Nanobody mutations against Chloroflexota FtsA

The target was FtsA from Chloroflexota, an actin-like cell division protein, and the sequence used may cover only one domain of it. The site was a strand near the N-terminus and a neighbouring helix, and the binder was a 125-residue nanobody. All structures and binding effects here were computed, and none were measured.

Target sequence: MKRRQIAAIDVGTSKICTVMADTENGDLRILGVGVVPSRGLQKGMVVNLNEAKEAIRESVSMAENCWL

Starting nanobody: QVQLVESGGGSVQAGGSLRLSCAASGNTSSLNTMGWFRQGPGKEREGVASILILFDVTYYTDSVKGRFTISQDNAKNTIYLQMNSLKPEDTAMYFCAGSRSVNLKLGLPGAYDYWGRGTQVTVSS

In silico complex, binder last:
Amino acid sequence: MKRRQIAAIDVGTSKICTVMADTENGDLRILGVGVVPSRGLQKGMVVNLNEAKEAIRESVSMAENCWL
Amino acid sequence: QVQLVESGGGSVQAGGSLRLSCAASGNTSSLNTMGWFRQGPGKEREGVASILILFDVTYYTDSVKGRFTISQDNAKNTIYLQMNSLKPEDTAMYFCAGSRSVNLKLGLPGAYDYWGRGTQVTVSS
């Protein structure tokens, strides 16, 4: 029995989405999701680095606290 | 093209520490995500730690949280993995990986474009 932990952070211009999941024998289980509005990004360009970092970290925190 | 070279592996007693380095060369401005994977005997390759380079945002698999720290030195195009409180279960070939994508992915080796050859870490009890 193998269980692998997966996390993905999708840094988009409009929204940042963090998904936490694991797999067991090919079956995917979503453990948590965090979606926040993007800040500090415009058309894929960083216009405010500190705001972008903060928004990314907010998405991760939300996913970690929203365990199913 | 990007080349990744790991160093710092070796043998250590349980409870010990090692620091791995991964130096990137070539077109390193295209690297947006880097991370560490490991593969133990008879096991699938698993994600250990990942970092979004530009944003300095890190993420760790649960089994290493509090013991391992991923960090970067952008002036040297190098990431590190500080491994403390090592356990025999940490024994594995450790691989550095890099991606052109700004998306951080832990545990998804197919999402990475560049790979190092690996460095062996052996933790004896």

Numbering runs sequentially along each chain, without an antibody scheme, and mutated residues always belong to the binder. At the start, the binder's CDR2 loop lay against the target helix around Ile56, while CDR3 made backbone hydrogen bonds to the target strand at Ala7 and Ile9.

The first mutant combined Asn32 to Ser, Val57 to Ile and Val102 to Asn. Asn32, in CDR1, had no steady contact, Val57 rested on target Ile56, and Val102 grazed target Val11. Predicted affinity was higher than for the starting design, and this became the running best. Ile57 reached target Lys53 and Arg57 as well as Ile56, while Ser32 stayed clear and Asn102 only brushed the strand. The extra methyl group may have covered the helix better, though no mutation was tested alone.

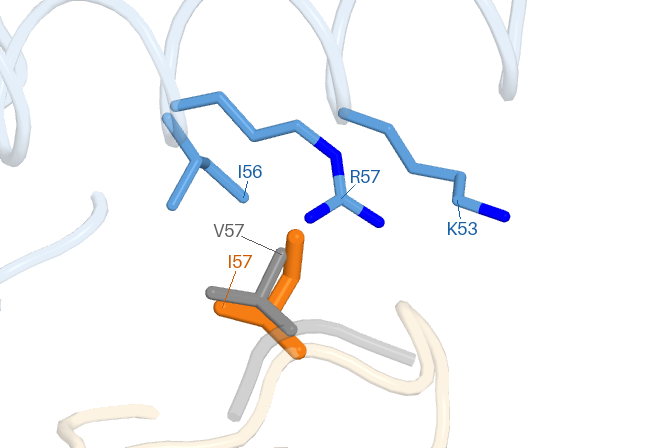
Val57 to Ile beside target Lys53, Ile56 and Arg57, with the old side chain gray, the new one orange and target residues blue. Dashes in these pictures mark polar contacts in a single prediction; the text follows the consensus of the predictions, so the two can differ.

Next came Leu52 to Pro, Tyr59 to His and Leu106 to Asn. Leu52 grazed target Val11, Tyr59 lay against Ala7, Met20 and Val60, and Leu106 touched Ala7 and bonded to its backbone. In this binder, the mutations sharply reduced predicted binding. No reliable pose emerged. Polar replacements probably suited the hydrophobic surface poorly, and proline may have distorted CDR2.

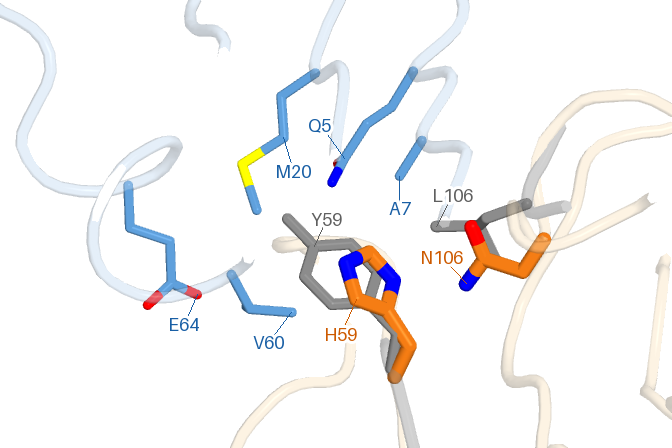
Tyr59 to His and Leu106 to Asn, overlaid on the earlier pose near target Ala7, Met20 and Val60.

Leu104 to Phe was paired with Gly107 to Tyr. Leu104 touched target Ile9 and bonded to its backbone, and Gly107 skimmed target Arg4, Gln5 and Ile6. This binder was expected to bind much less avidly than the running best. It could not be placed with confidence, perhaps because aromatic rings crowded a loop lying close against the strand.

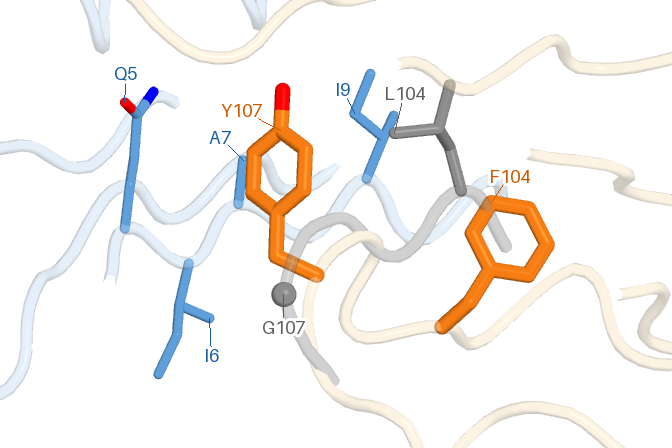
Leu104 to Phe and Gly107 to Tyr, overlaid on the earlier pose near target Gln5, Ile6, Ala7 and Ile9.

Another mutant carried Asn103 to His and Leu104 to His. Asn103 touched target Asp10 and hydrogen-bonded to the backbone of Val11, next to Leu104's contact with Ile9. For this variant, predicted binding deteriorated greatly. The pose was uncertain, and a polar ring was plausibly a poor substitute for leucine against the target's isoleucine.

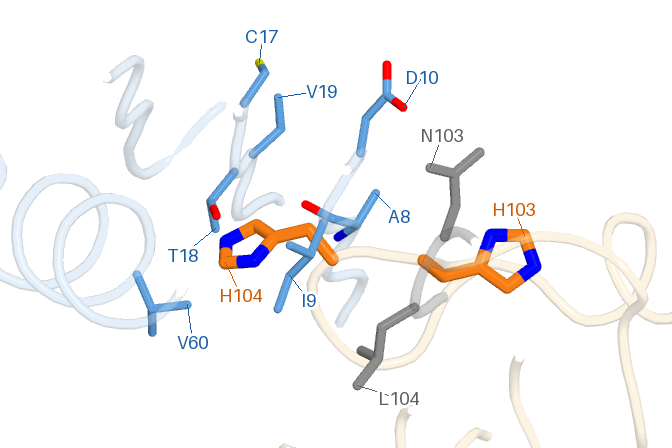
Asn103 to His and Leu104 to His, overlaid on the earlier pose near target Ala8, Ile9, Asp10 and Val60.

Asn102 to His was tried with Leu108 to Tyr. Asn102 lightly touched target Ile9 and Val11, and Leu108 sat on target Ile6. Computed affinity was lower than for the running best. Without a dependable pose, there were no contacts to explain the drop.

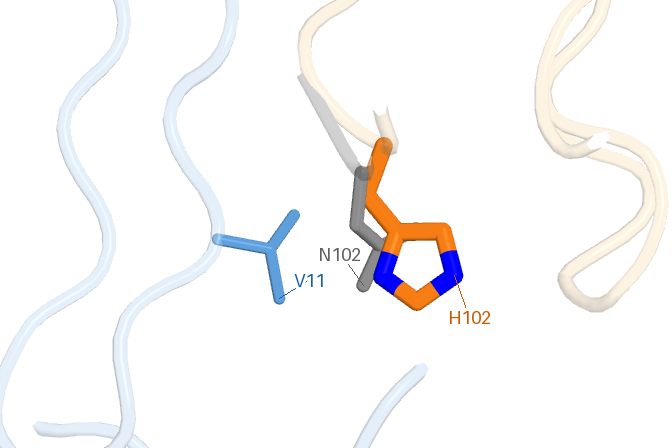
Asn102 to His beside target Val11.

Asn102 to His was then combined with Asn103 to Gly, which removed the side chain lying at target Asp10 and Val11. These mutations left predicted binding about the same, and the running best was kept. Both new residues only skimmed the strand, so the Asn103 hydrogen bond seemed dispensable. Tyr108 became the likelier cause of the previous drop, unless Gly103 had compensated for His102 here.

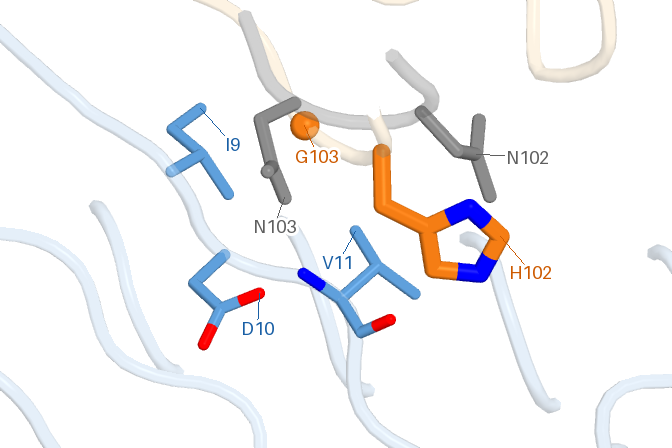
Asn102 to His and Asn103 to Gly beside target Ile9, Asp10 and Val11.

Phe55 to Glu came with Leu104 to Trp. Phe55 lay among target Val11, Val46, Leu49, Ala52, Lys53 and Ile56, while Leu104 held Ile9. The binder was predicted to bind far less avidly than the running best. No convincing pose was found. Burying a charge in a mostly hydrophobic patch would be costly, and the bulky tryptophan may have added to the loss.

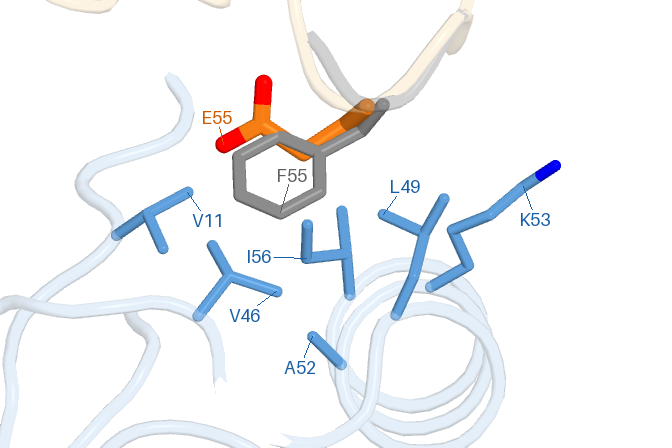
Phe55 to Glu, overlaid on the earlier pose among target Val11, Val46, Leu49, Ala52, Lys53 and Ile56.

In CDR2, Leu52 to Ile was joined by Leu54 to Ser. Leu52 was at the edge of target Val11, and Leu54 leaned on target Val46. Modelled binding deteriorated severely, and the binder had no trustworthy placement. Serine probably gave up hydrophobic contact, while isoleucine, branched close to the backbone, may have altered the loop.

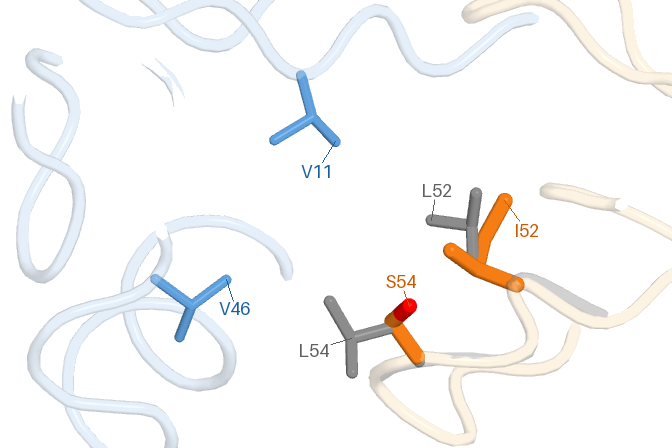
Leu52 to Ile and Leu54 to Ser, overlaid on the earlier pose near target Val11 and Val46.

The next mutant had Asn103 to Ile and Leu106 to Pro. Asn103 met target Asp10 and Val11, and Leu106 paired with the backbone of target Ala7. Predicted affinity was much higher, making this the running best. The pose shifted: Ile103 settled on target Ile6, Pro106 just brushed Gln5, and Asn102 took over backbone pairing with Ile9. Binder Arg45 gained a hydrogen bond to target Arg4, while Phe55 lost Leu49 and Lys53, and Ile57 lost Arg57. Proline has no backbone NH to donate, so it may have pushed CDR3 into a new alignment that isoleucine's hydrophobic contact then supported. Their effects were not separated.

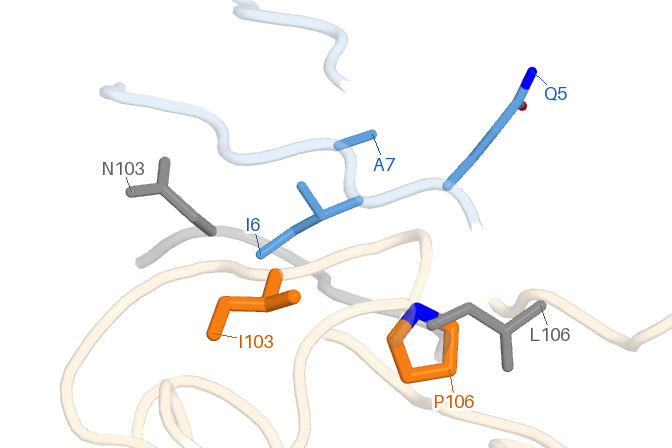
Asn103 to Ile and Leu106 to Pro near target Gln5, Ile6 and Ala7, with the old binder overlaid on the new pose.

Phe55 to Trp was tested with Lys105 to Leu. Phe55 now touched target Val11, Val46, Ala52 and Ile56. Lys105 lay along target Gln5, Ile6, Ala7 and Met20, hydrogen-bonded to Gln5 and the Ala7 backbone, and formed a salt bridge with Glu64. The mutations greatly reduced computed binding. Trp55 kept the old contacts and added target Leu41, but Leu105 lost the hydrogen bonds, the salt bridge and Met20. The Arg45 bond and Leu54's contact with Val46 also went. Losing lysine was the likelier cause, although tryptophan may have displaced its neighbour.

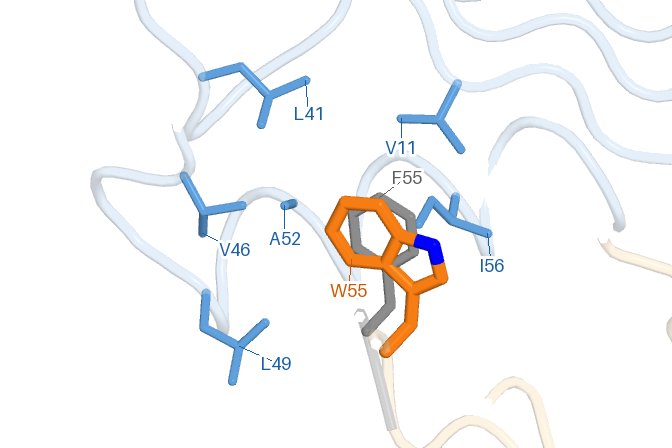
Phe55 to Trp among target Val11, Leu41, Val46, Leu49, Ala52 and Ile56.

Leu54 to Gly, Leu104 to Val and Gly107 to Thr were made together. Leu54 touched target Val46, Leu104 and Gly107 paired with the target backbone at Ala7 and Gln5, and Gly107 also bonded to Thr23. This binder was expected to bind much less avidly than the running best. Its pose was unresolved. Branched side chains may have disturbed the strand pairing, and Gly54 had no side chain to offer Val46.

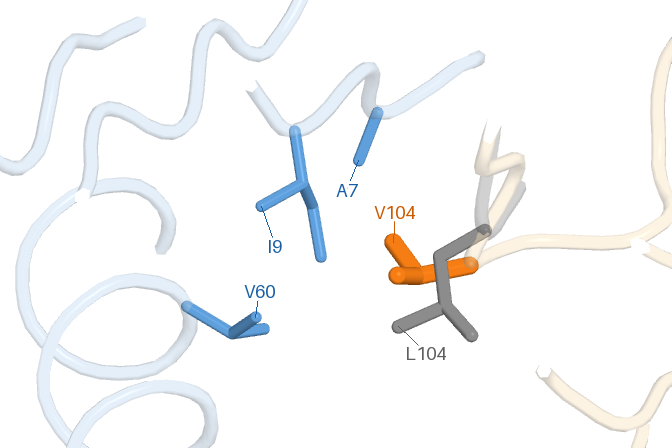
Leu104 to Val beside target Ala7, Ile9 and Val60.

Leu108 to Trp was accompanied by Tyr112 to Trp. Leu108 rested on target Ile6, and Tyr112, further along CDR3, had no lasting contact. Predicted binding improved, and the mutant became the running best. Trp108 spread over target Ile6, Asp22, Thr23 and Leu28, while Trp112 stayed off the target. The broad ring at 108 was the likelier contributor, though an indirect effect of Trp112 was possible. Tyr108 had been tried in the earlier pose and with another mutation, so it was not directly comparable.

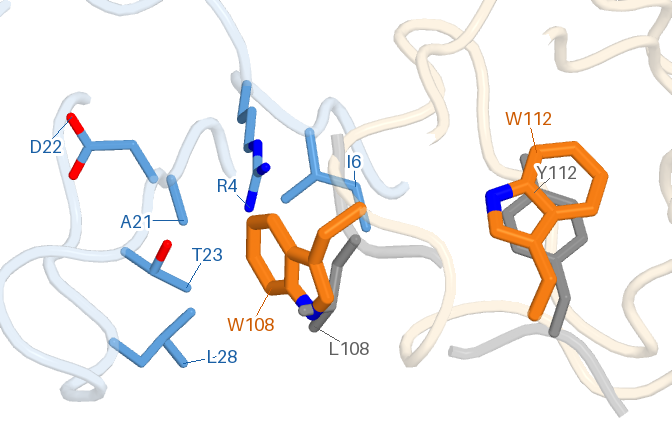
Leu108 to Trp and Tyr112 to Trp, with target Ile6, Asp22, Thr23 and Leu28.

Leu54 to Ala and Trp108 to Asn shrank the side chains on target Val46 and on the Ile6 and Leu28 patch. Computed affinity was lower than for the running best. Ala54 only grazed target Leu49, and Asn108 only grazed Arg4 and Thr23. Lost hydrophobic contact at either position could account for the result.

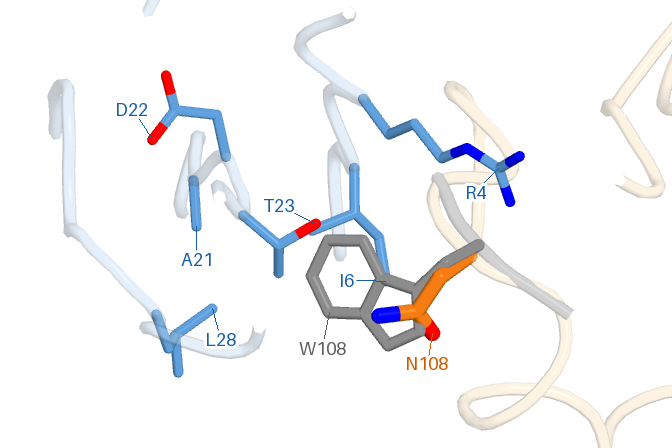
Trp108 to Asn beside target Arg4, Ile6, Asp22, Thr23 and Leu28.

Leu54 to Val was combined with Pro106 to Asn. Leu54 touched target Val46, whereas Pro106 merely skirted Gln5 and Ile6. The pair strongly reduced predicted binding. Both new residues made only faint contact. Leu104 also lost target Val60, Lys105 its backbone bond to Ala7, and Trp108 its contact with Asp22. These losses along CDR3 suggested that proline had been holding the loop in shape, though valine's shorter reach may have mattered too.

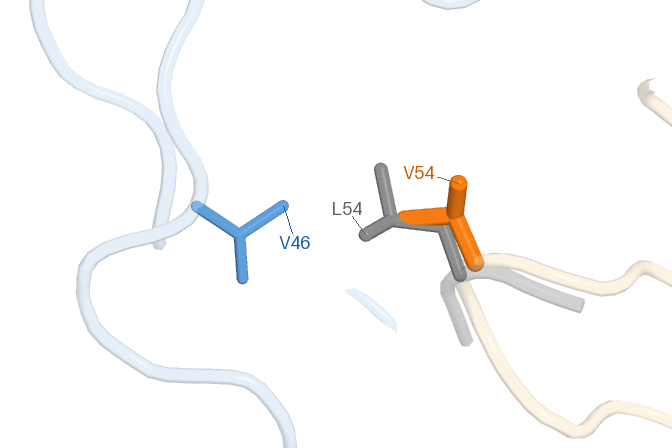
Leu54 to Val beside target Val46.

Another mutant brought together Asn102 to Met, Lys105 to Phe and Gly107 to Phe. The old residues paired with the target backbone at Ile9, Ala7 and Gln5 respectively, and Lys105 also reached Glu64. The binder was predicted to bind far less avidly than the running best. No credible pose remained. Phenylalanine could not replace the salt bridge, and the added bulk may have forced the strands apart.

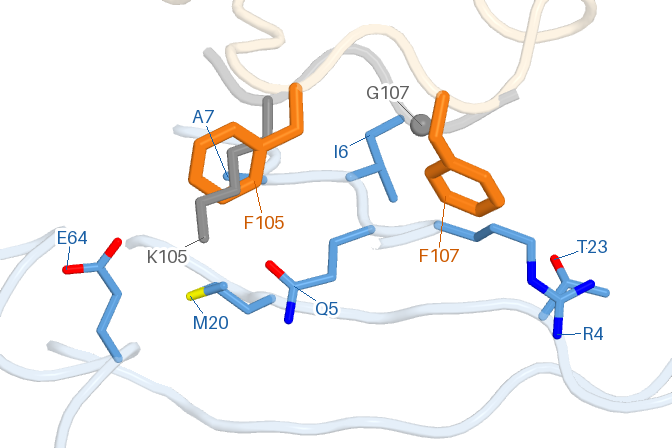
Lys105 to Phe and Gly107 to Phe near target Gln5, Ala7, Met20, Thr23 and Glu64.

Ile57 to Val was tried with Leu104 to Trp and Gly107 to Asn. Ile57 touched target Lys53 and Ile56, Leu104 bonded to Ala7 and lay against Ile9 and Val60, and Gly107 paired with Gln5. Modelled binding deteriorated markedly. Val57 and Trp104 kept the old contacts, and binder Asp56 gained a salt bridge and a hydrogen bond to target Lys53. However, Asn107 touched Gln5 without the backbone bond, Lys105 lost Gln5, and Phe55 lost Ala52. Disruption around Gln5 plausibly outweighed the gains.

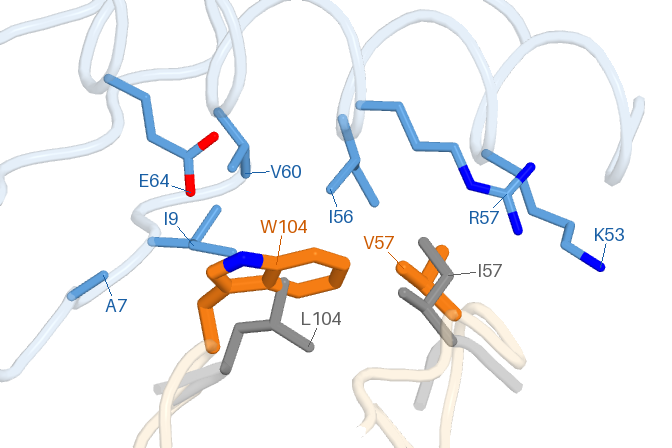
Ile57 to Val and Leu104 to Trp near target Ala7, Ile9, Lys53, Ile56 and Val60.

Ser32 to Asn and Ile57 to Val, both reversions, were combined with Asn102 to Ile. Ser32 had no steady contact, Ile57 lay on target Lys53 and Ile56, and Asn102 paired with the Ile9 backbone. Predicted affinity was much lower than for the running best. The binder sat differently, with Val57 still on the helix and Ile102 touching target Ala7 and Ile9 without the backbone bond. That lost pairing may explain the drop, although the reversions could have contributed.

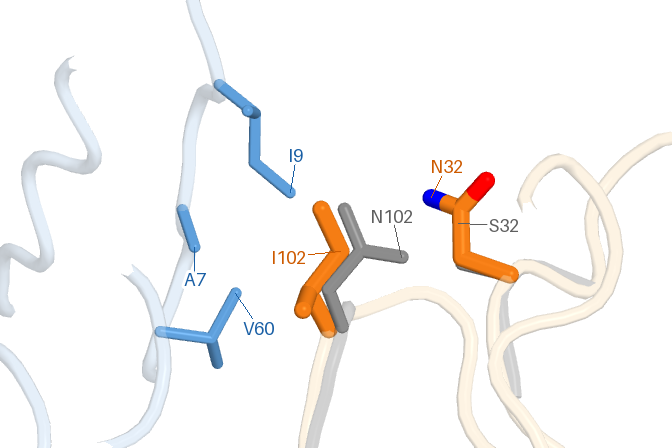
Asn102 to Ile and Ser32 to Asn, with target Ala7, Ile9 and Val60 and the old binder overlaid on the new pose.

The best design overall carried Asn32 to Ser, Val57 to Ile, Val102 to Asn, Asn103 to Ile, Leu106 to Pro, Leu108 to Trp and Tyr112 to Trp. It was predicted to bind far better than the starting nanobody, and its interface was modelled with confidence.

Final nanobody: QVQLVESGGGSVQAGGSLRLSCAASGNTSSLSTMGWFRQGPGKEREGVASILILFDITYYTDSVKGRFTISQDNAKNTIYLQMNSLKPEDTAMYFCAGSRSNILKPGWPGAWDYWGRGTQVTVSS

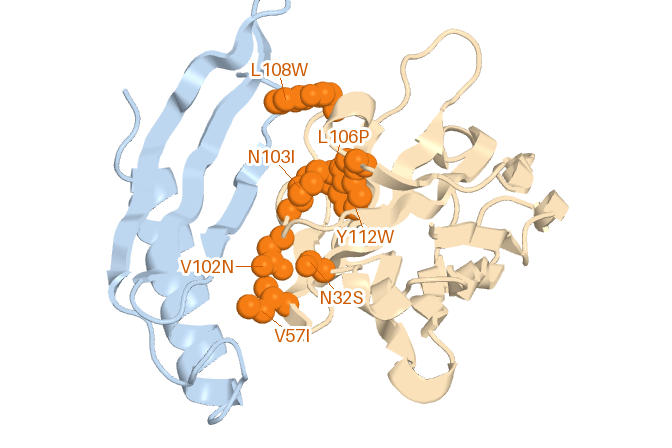
The whole final complex, with the target pale blue, the binder pale orange and side chains that differ from the start as orange spheres.

The predictions favored a CDR3 that paired with the target strand, with binder Asn102 at Ile9, Leu104 and Lys105 at Ala7, and Gly107 at Gln5. Pro106 appeared to support that shape. Around it, they favored an aliphatic Ile103 on target Ile6, Leu104 against Ile9 and Val60, a long, positive Lys105 reaching Glu64, and a broad Trp108 over Ile6 and Leu28. In CDR2 they favored hydrophobic side chains, with Leu54 on target Val46, Phe55 among Val11, Ala52 and Ile56, and Ile57 on the helix. Framework Glu44 added a salt bridge to target Arg4.

The predictions disfavored mutants that gave position 107 a side chain, replaced Leu104 or Lys105, shortened Leu54 or put a charge at 55. Every mutant carried several mutations, so each of these single-position preferences remained an inference.